Engineer: The target is a cyanobacterial protein containing a CdiI immunity domain. Its site combines an acidic, glycine-rich strand region with helices bearing aromatic and acidic side chains.

The target sequence is: MTAFLEAFWHGEGIGDGGDLEEALQAYVEVKPDDDDWPAACAAEGAEPRIERFASFEAYLDNEDALEVIPVSAQMIVDALAQRSA

The starting binder, an antibody Fv, is: VH: EVQLLESGGGLVQPGGSLRLSCAASGFTFRLYFMSWVRQAPGKGLEWVSSISRRGSDSYYADSVKGRFTISRDNSKNTLYLQMNSLRAEDTAVYYCARIVYSGPPRGMIFDVWGQGTTVTVSS VL: QAVLTQPASLSASPGASASLTCTLRSGISVGSKHIYWYQQKPGSPPQYLLRYYSDSDKQQGSGVPSRFSGSKDASANAGILLISGLQSEDEADYYCMIWHDNSHVFGGGTKLTVL

Co-folded model of the target and the binder:
């Protein structure tokens, strides 16, 4: 079974992936050329987070997330840099 | 205006192949799960396949598993269904549908549907 | 046995109410499922109506009149779509759907006639 990760921003799902690196691209892809975007994305009230589920089926069956990962501006900066590498 | 437009339907012999396309417009395609749902003439709705936002997860009805492949190209705002080893029972109108997940707990809604494209599998 | 069973047809008078049932197969509890409802008029694709899980967890589709509502009958193991104040435009096919066993499973549909 493959893990399923969903990325949230302002309480809405904006992307997903099979691992953390893929899910983080959801934030990068909003404004990939804006140097100020990582900080703006993680601004107070936006509450970006990633929820990890055991599988897509677990996600759709409303099982609890196995892990809730708060997303920081630095995590988005790192994800953007890795995309450019 | 949110729109889904299917194409690629036609007449094909049993054992043949066909590729359906669904062009999306009026919304940010990559943010939505997508689905194919079919309806045989005079019959009810039958779910065929669904795919996640980035295409990392795809799922199939047992009746098409191993024969059909769902895919998407987010750069072209297009959903696809590759249909192989077609059978008479695959004859149907094929609808493209957008999936929306409503708040906690998660609900799965087919909120936007295309007009459909007709596939006829006949000798 | 089908996962979801709907009566093939139902008739009701204008102004009356229609109660459309969606019965789940033995072994699947209606209490554990979100029940989705779709309307389809002749020659048109289906349209989403509403979802019902419980009175505190339900959702009406955009533009869907409040005379459409969902509920459950636990003793019959069924989801219910109630249409009150029936109008001629409500004449359509109605499908229920659930997520079950990695699948979106539709019922066979009910043709509602308003006469």
């Amino acid at each position: 079974m493959t893990a399923f990760l969903e990325a949230f921003w302002h309480g809405e799902g904006i992307g997903d992936g099979g691992d953390l690196e893929e899910a983080l691209q959801a934030y990068v892809e909003v404004k990939p050329d804006d140097d100020d975007w990582p900080a703006a994305c993680a601004a107070e009230g936006a509450e970006p987070r990633i929820e990890r589920f055991a599988s897509f089926e677990a996600y759709l069956d409303n099982e609890d997330a196995l892990e809730v990962i708060p997303v920081s501006a630095q995590m988005i900066v790192d994800a953007l840099a890795q995309r450019s590498a | 205006e949110v729109q889904l437009l299917e194409s690629g339907g036609g007449l094909v012999q049993p054992g043949g192949s066909l590729r359906l396309s669904c062009a999306a417009s009026g919304f940010t395609f990559r943010l939505y799960f997508m689905s194919w749902v079919r309806q045989a003439p005079g019959k009810g709705l039958e779910w065929v396949s669904s795919i996640s936002r980035r295409g990392s997860d795809s799922y199939y009805a047992d009746s098409v598993k191993g024969r059909f492949t769902i895919s998407r190209d987010n750069s072209k705002n297009t959903l696809y269904l590759q249909m192989n080893s077609l059978r008479a029972e695959d004859t149907a109108v094929y609808y493209c549908a957008r999936i929306v997940y409503s708040g906690p707990p998660r609900g799965m809604i087919f909120d936007v549907w295309g007009q459909g494209t007709t596939v006829t599998v006949s000798s | 046995q089908a996962v979801l069973t709907q009566p093939a047809s139902l008739s009701a008078s204008p102004g009356a109410s229609a109660s459309l049932t969606c019965t789940l197969r033995s072994g699947i509890s209606v209490g554990s499922k979100h029940i989705y409802w779709y309307q389809q008029k002749p020659g048109s694709p289906p349209q989403y109506l509403l979802r019902y899980y419980s009175d505190s967890d339900k959702q009406q589709g955009s533009g869907v009149p409040s005379r459409f509502s969902g509920s459950k009958d636990a003793s019959a193991n069924a989801g219910i779509l109630l249409i009150s104040g029936l109008q001629s435009e409500d004449e359509a096919d109605y499908y229920c759907m659930i997520w079950h066993d990695n699948s979106h499973v539709f019922g066979g549909g009910t043709k509602l006639t308003v006469l």

Analyst: Numbering runs sequentially along each chain, VH and VL included. All structures and outcomes here come from computation, not experiment. Each variant is compared with the parent, the best design so far.

Engineer: VH Arg53 forms salt bridges with target Glu6 and Asp16 and lies against Gly15. How does R53T compare with the parent?

Analyst: It is predicted to bind worse. No reliable pose emerges, but threonine is probably too short to cover that strand.

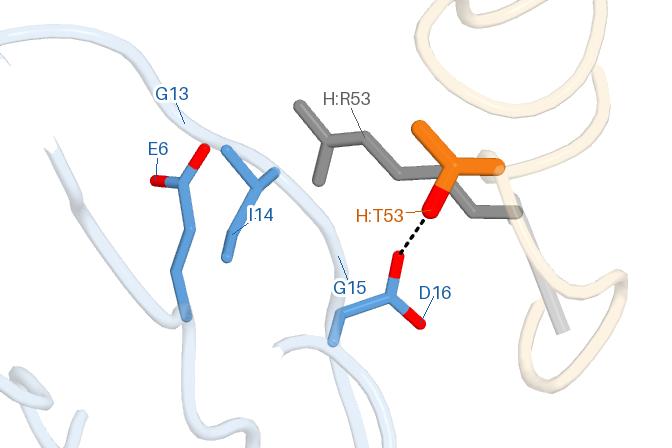
VH R53T beside target Glu6, Gly15 and Asp16, with the old side chain gray, the new one orange and the target blue. The close-ups each come from a single predicted structure, whose polar contacts are dashed; a bond that most other predictions lack is treated as absent in the text.

Engineer: VH Arg106 rests on target Phe53, Tyr59 and Asn62 and hydrogen-bonds to the backbone there. Is R106L worth it?

Analyst: Probably not; binding is predicted to fall. The pose is uncertain, though leucine's inability to donate side-chain hydrogen bonds may matter.

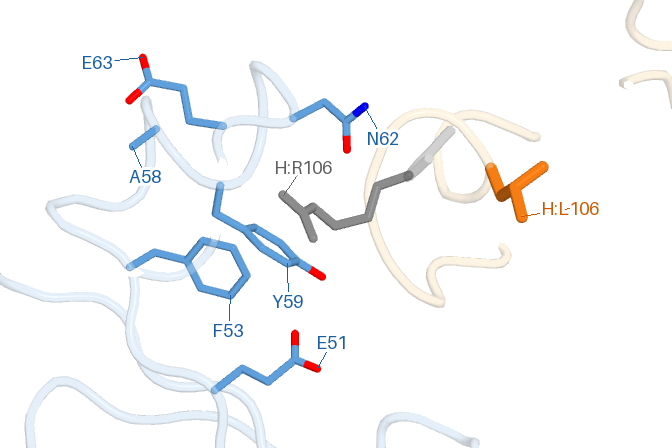
VH R106L with target Phe53, Tyr59, Asn62 and Glu63.

Engineer: VH Arg54 has a salt bridge to target Glu29. Is R54S favourable?

Analyst: Yes, the prediction is favourable, and this becomes the parent. Ser54 gives up that bridge and hydrogen-bonds to target Asp16 through both side chain and backbone. A small polar residue seems to fit closely against the strand.

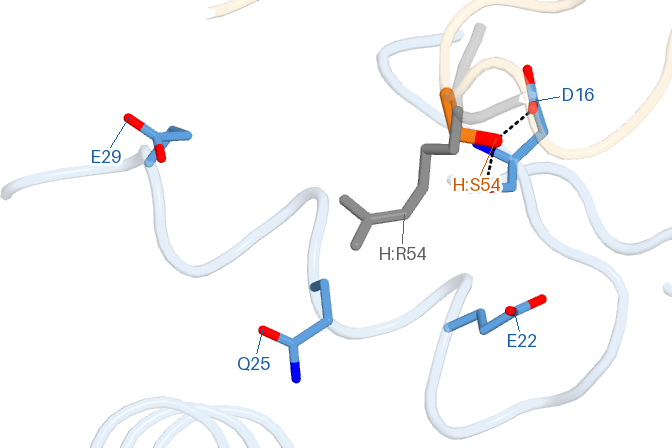
VH R54S with target Asp16, Glu22 and Glu29.

Engineer: VH Arg53 and Ser54 now both hold target Asp16, and the arginine also pairs with Glu6. How does R53L/S54N compare?

Analyst: Modelled binding is far worse, with no dependable pose. The hold on Asp16 may be disrupted, but neither swap can be blamed alone.

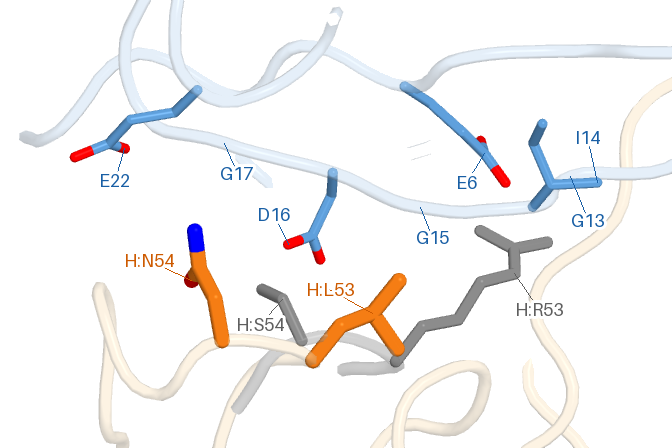
VH R53L/S54N with target Glu6, Gly15 and Asp16.

Engineer: VH Ser58 only grazes target Phe56. Is S58T worth making?

Analyst: Probably not; a large drop in binding is predicted. The variant cannot be placed reliably, and so faint a contact doesn't explain the loss.

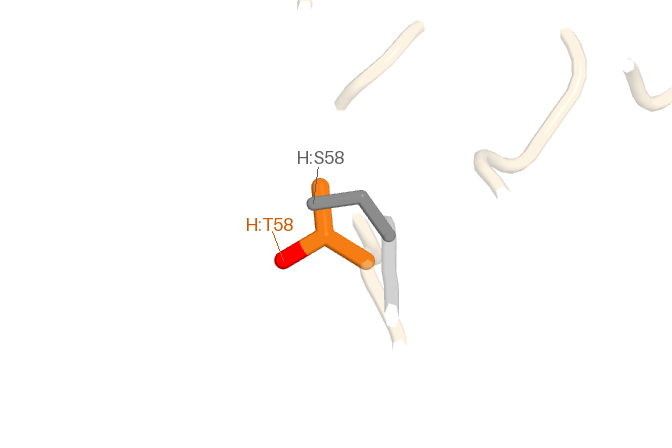
VH S58T, with no target residue near enough to draw.

Engineer: VH Pro105 brushes target Asn62. Would P105L help?

Analyst: It looks neutral in the prediction, so the parent stays. Leucine brushes Asn62 just as lightly, suggesting that its extra bulk finds little to engage.

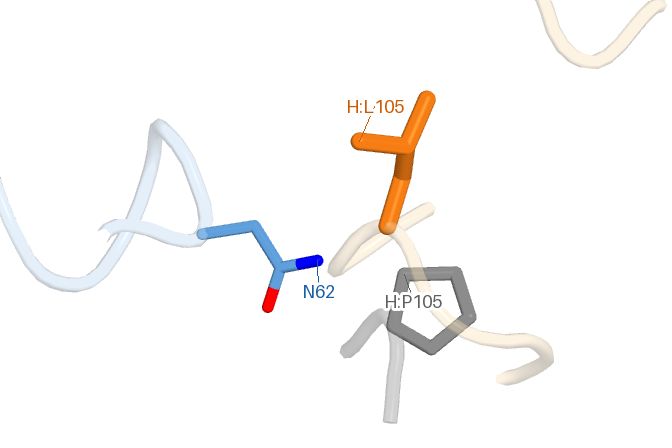
VH P105L beside target Asn62.

Engineer: VH Tyr59 sits on target Phe56 and Leu60, while VL Trp99 covers Leu60 and hydrogen-bonds to Asp61. How does VH Y59F/VL W99H fare?

Analyst: It is expected to bind far worse, and its pose is unresolved. Losing either the tyrosine hydroxyl or the broad indole ring could be responsible.

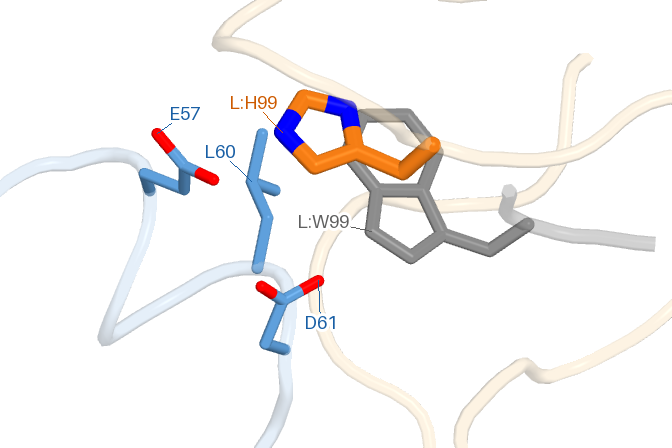
VL W99H with target Glu57, Leu60 and Asp61.

Engineer: What about VH S58W/VL W99V, replacing the serine near target Phe56 and the tryptophan on Leu60 and Asp61? Worth it?

Analyst: Probably not, as predicted binding falls. VH Trp58 finds no lasting contact, and VL Val99 still touches Leu60 but loses the Asp61 bond. That bond may matter, though the paired swaps leave it open.

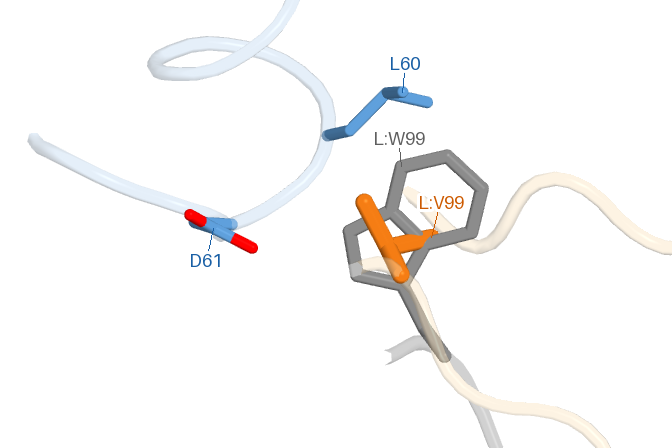
VL W99V with target Leu60 and Asp61.

Engineer: VH Asp57 lies against target Phe4 and Phe56. Is D57F a favourable change?

Analyst: Yes, predicted binding is far better, and this is the new parent. Phe57 keeps both aromatic neighbours and adds target Thr2, Gly17 and Gly18, while VH Ser56 gains a hydrogen bond to target Glu22. A ring likely suits this patch of phenylalanines and exposed glycine backbone better than a carboxylate, which is costly to bury.

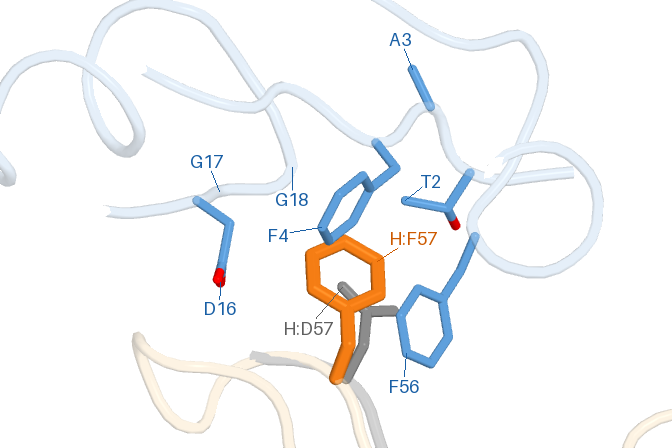
VH D57F with target Thr2, Phe4, Gly17, Gly18 and Phe56.

Engineer: VH Ser54 bonds to target Asp16, and VH Arg106 engages target Tyr59 and Asn62. How does S54I/R106V compare?

Analyst: Computed binding is far worse. Ile54 leaves Asp16 for target Glu22, and Val106 merely skims target Tyr59 and Leu60. Both positions lose hydrogen bonds, so either could contribute.

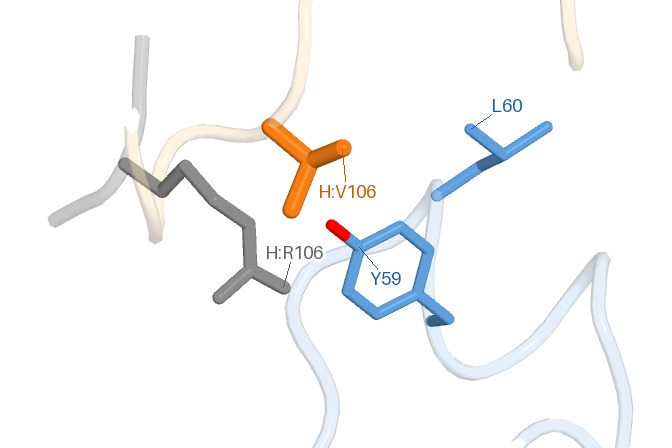
VH R106V near target Tyr59 and Leu60, with the parent overlaid on the variant's pose.

Engineer: VH Arg53 stretches along target Gly13 to Asp16 and pairs with Glu6. Is R53N worth it?

Analyst: Probably not; binding is predicted to fall sharply. Asn53 retains only Gly15 and the backbone bond to Asp16, while VH Ser54, Ser56 and Phe57 each lose a contact. A short side chain here seems to loosen the surrounding loop.

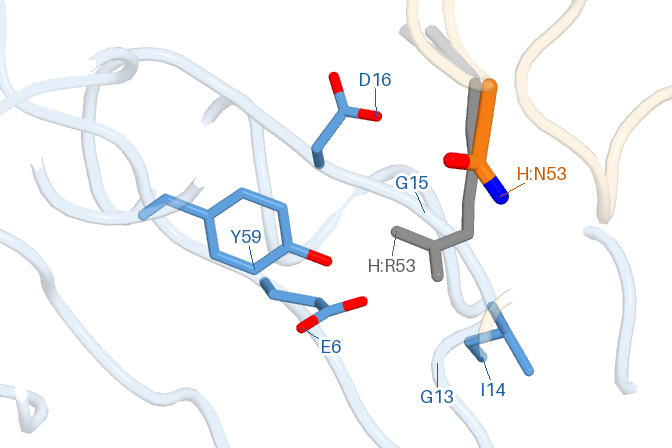
VH R53N with target Glu6 and Gly13 to Asp16.

Engineer: VH Ser56 hydrogen-bonds to target Glu22. Is S56N favourable?

Analyst: It is predicted to be neutral, so serine stays. Asn56 hardly reaches Glu22, VH Arg53 loses its bridge to target Asp16, and VH Phe57 leaves target Thr2. Those contacts may therefore contribute little.

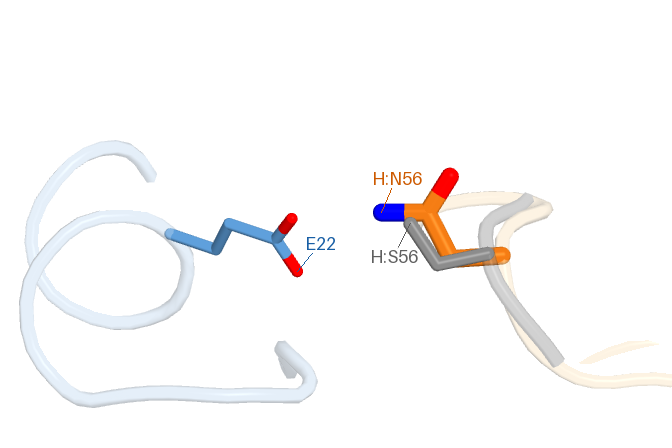
VH S56N beside target Glu22.

Engineer: VH Phe57 nestles among target Thr2, Phe4, Gly17, Gly18 and Phe56. How does F57R compare?

Analyst: It is modelled to bind far worse. Arg57 only grazes Thr2, Phe4 and Gly18, and VH Arg30 and Arg53 lose some packing. With aspartate and arginine both inferior, this patch apparently prefers a nonpolar ring to either charge.

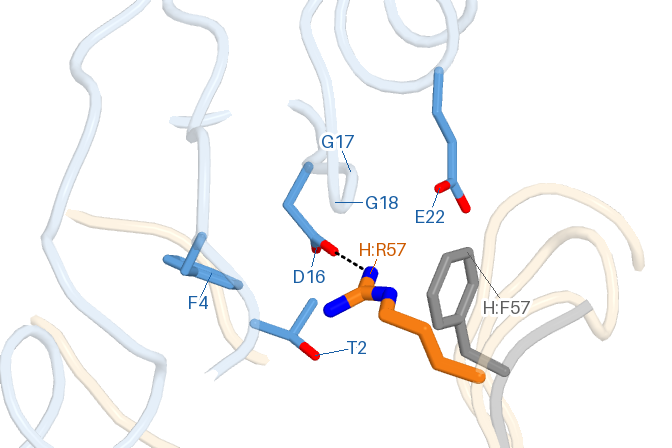
VH F57R near target Thr2, Phe4 and Gly18, with the parent overlaid on the variant's pose.

Engineer: Is VH S54H worth it, replacing the serine bonded to target Asp16?

Analyst: Probably not; weaker binding is expected. His54 rests on target Gly15 instead, and VH Arg53 loses its backbone bond to Asp16, although VH Tyr101 gains contact with target Tyr59. Histidine is probably too bulky for serine's close fit.

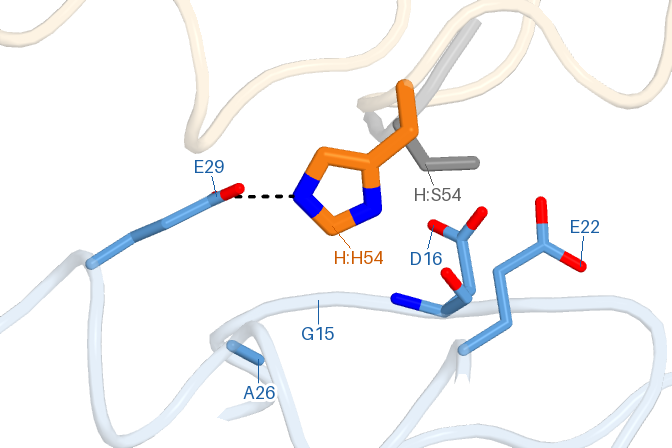
VH S54H with target Gly15, Asp16 and Glu22.

Engineer: VH Ser52 also hydrogen-bonds to target Asp16. Would S52Y be favourable?

Analyst: No, the prediction is strongly unfavourable. There is no trustworthy pose, but tyrosine plausibly crowds the space where the small hydroxyl meets Asp16.

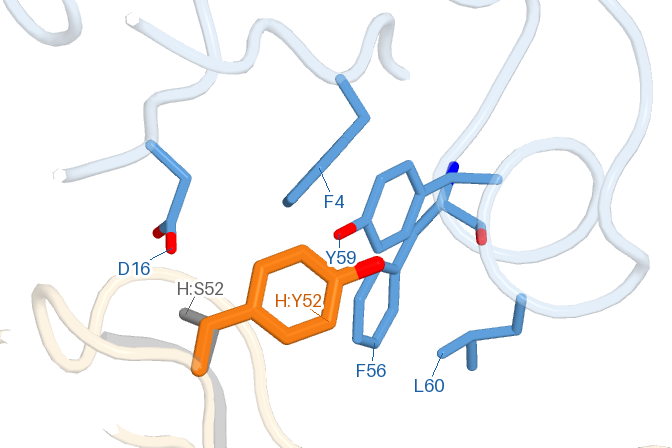
VH S52Y overlaid on the parent's pose, near target Phe4, Asp16 and Phe56.

Engineer: VH Arg53 lines the strand and bridges to target Glu6 and Asp16, while VH Tyr101 has no consistent contact. How does R53M/Y101F compare?

Analyst: It is predicted to bind better and becomes the parent. Met53 lies along target Glu6, Gly13, Ile14 and Gly15, keeping the backbone bond to Asp16, and Phe101 meets target Tyr59. Neither swap earns sole credit, but the salt bridges appear dispensable in this combination.

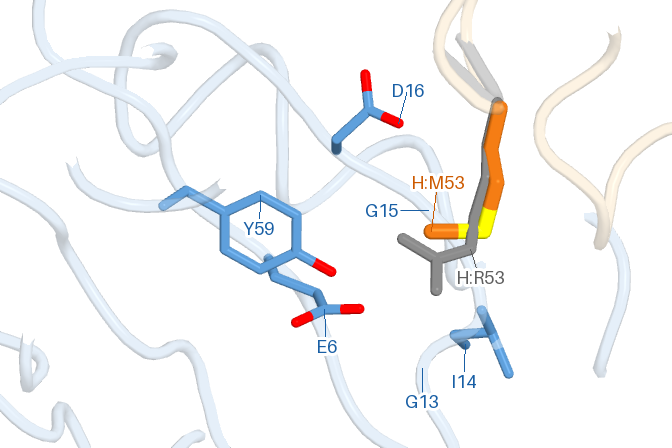
VH R53M with target Glu6 and Gly13 to Asp16.

Engineer: With VH Met53 covering target Glu6 and Gly13 to Gly15, is M53N worth it?

Analyst: Probably not; predicted binding drops steeply. Asn53 keeps just Gly15 and the Asp16 backbone bond. VH Arg106 also loses a hydrogen bond to target Asn62, though VH Met108 picks up target Leu60. Again, reach along the strand seems important.

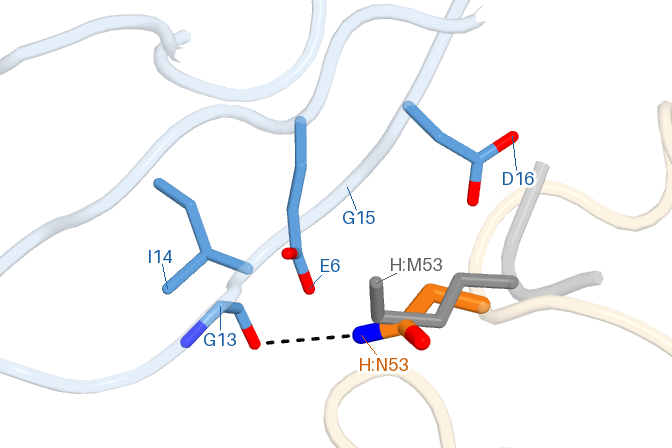
VH M53N with target Glu6, Ile14, Gly15 and Asp16.

Engineer: Which design comes out best overall?

Analyst: The one carrying VH R53M/R54S/D57F/Y101F, with VL unchanged. It is predicted to bind far better than the start, and its interface is modelled with confidence.

Its sequence is: VH: EVQLLESGGGLVQPGGSLRLSCAASGFTFRLYFMSWVRQAPGKGLEWVSSISMSGSFSYYADSVKGRFTISRDNSKNTLYLQMNSLRAEDTAVYYCARIVFSGPPRGMIFDVWGQGTTVTVSS VL: QAVLTQPASLSASPGASASLTCTLRSGISVGSKHIYWYQQKPGSPPQYLLRYYSDSDKQQGSGVPSRFSGSKDASANAGILLISGLQSEDEADYYCMIWHDNSHVFGGGTKLTVL

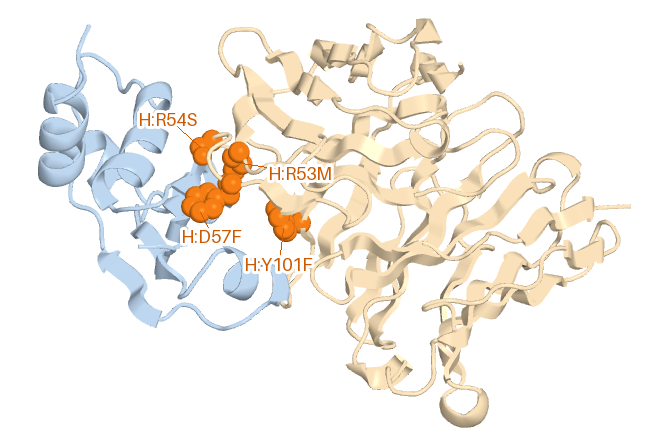
The final complex, with the target pale blue, the binder pale orange and the side chains changed from the start as orange spheres.

Engineer: So what does this target want from a binder?

Analyst: The predictions favour a closely fitted CDR-H2. That means small serines at VH 52 and 54 bonding to target Asp16, a long, unbranched side chain at VH 53 along the strand, and phenylalanine at VH 57 against target Phe4 and Phe56.

Across the site, they favour VH Arg106 for hydrogen bonds to the target backbone. VH Phe101 on target Tyr59, VH Tyr59 on target Phe56, and VL Trp99 on target Leu60 and Asp61 also belong to the preferred interface, though their evidence comes only from paired swaps.

They disfavour bulk at VH 52 or 54, short polar residues at VH 53, threonine at VH 58, and charge at VH 57. Acidic as this target is, the predictions seem to reward close packing and well-placed hydrogen bonds more than positive charge alone.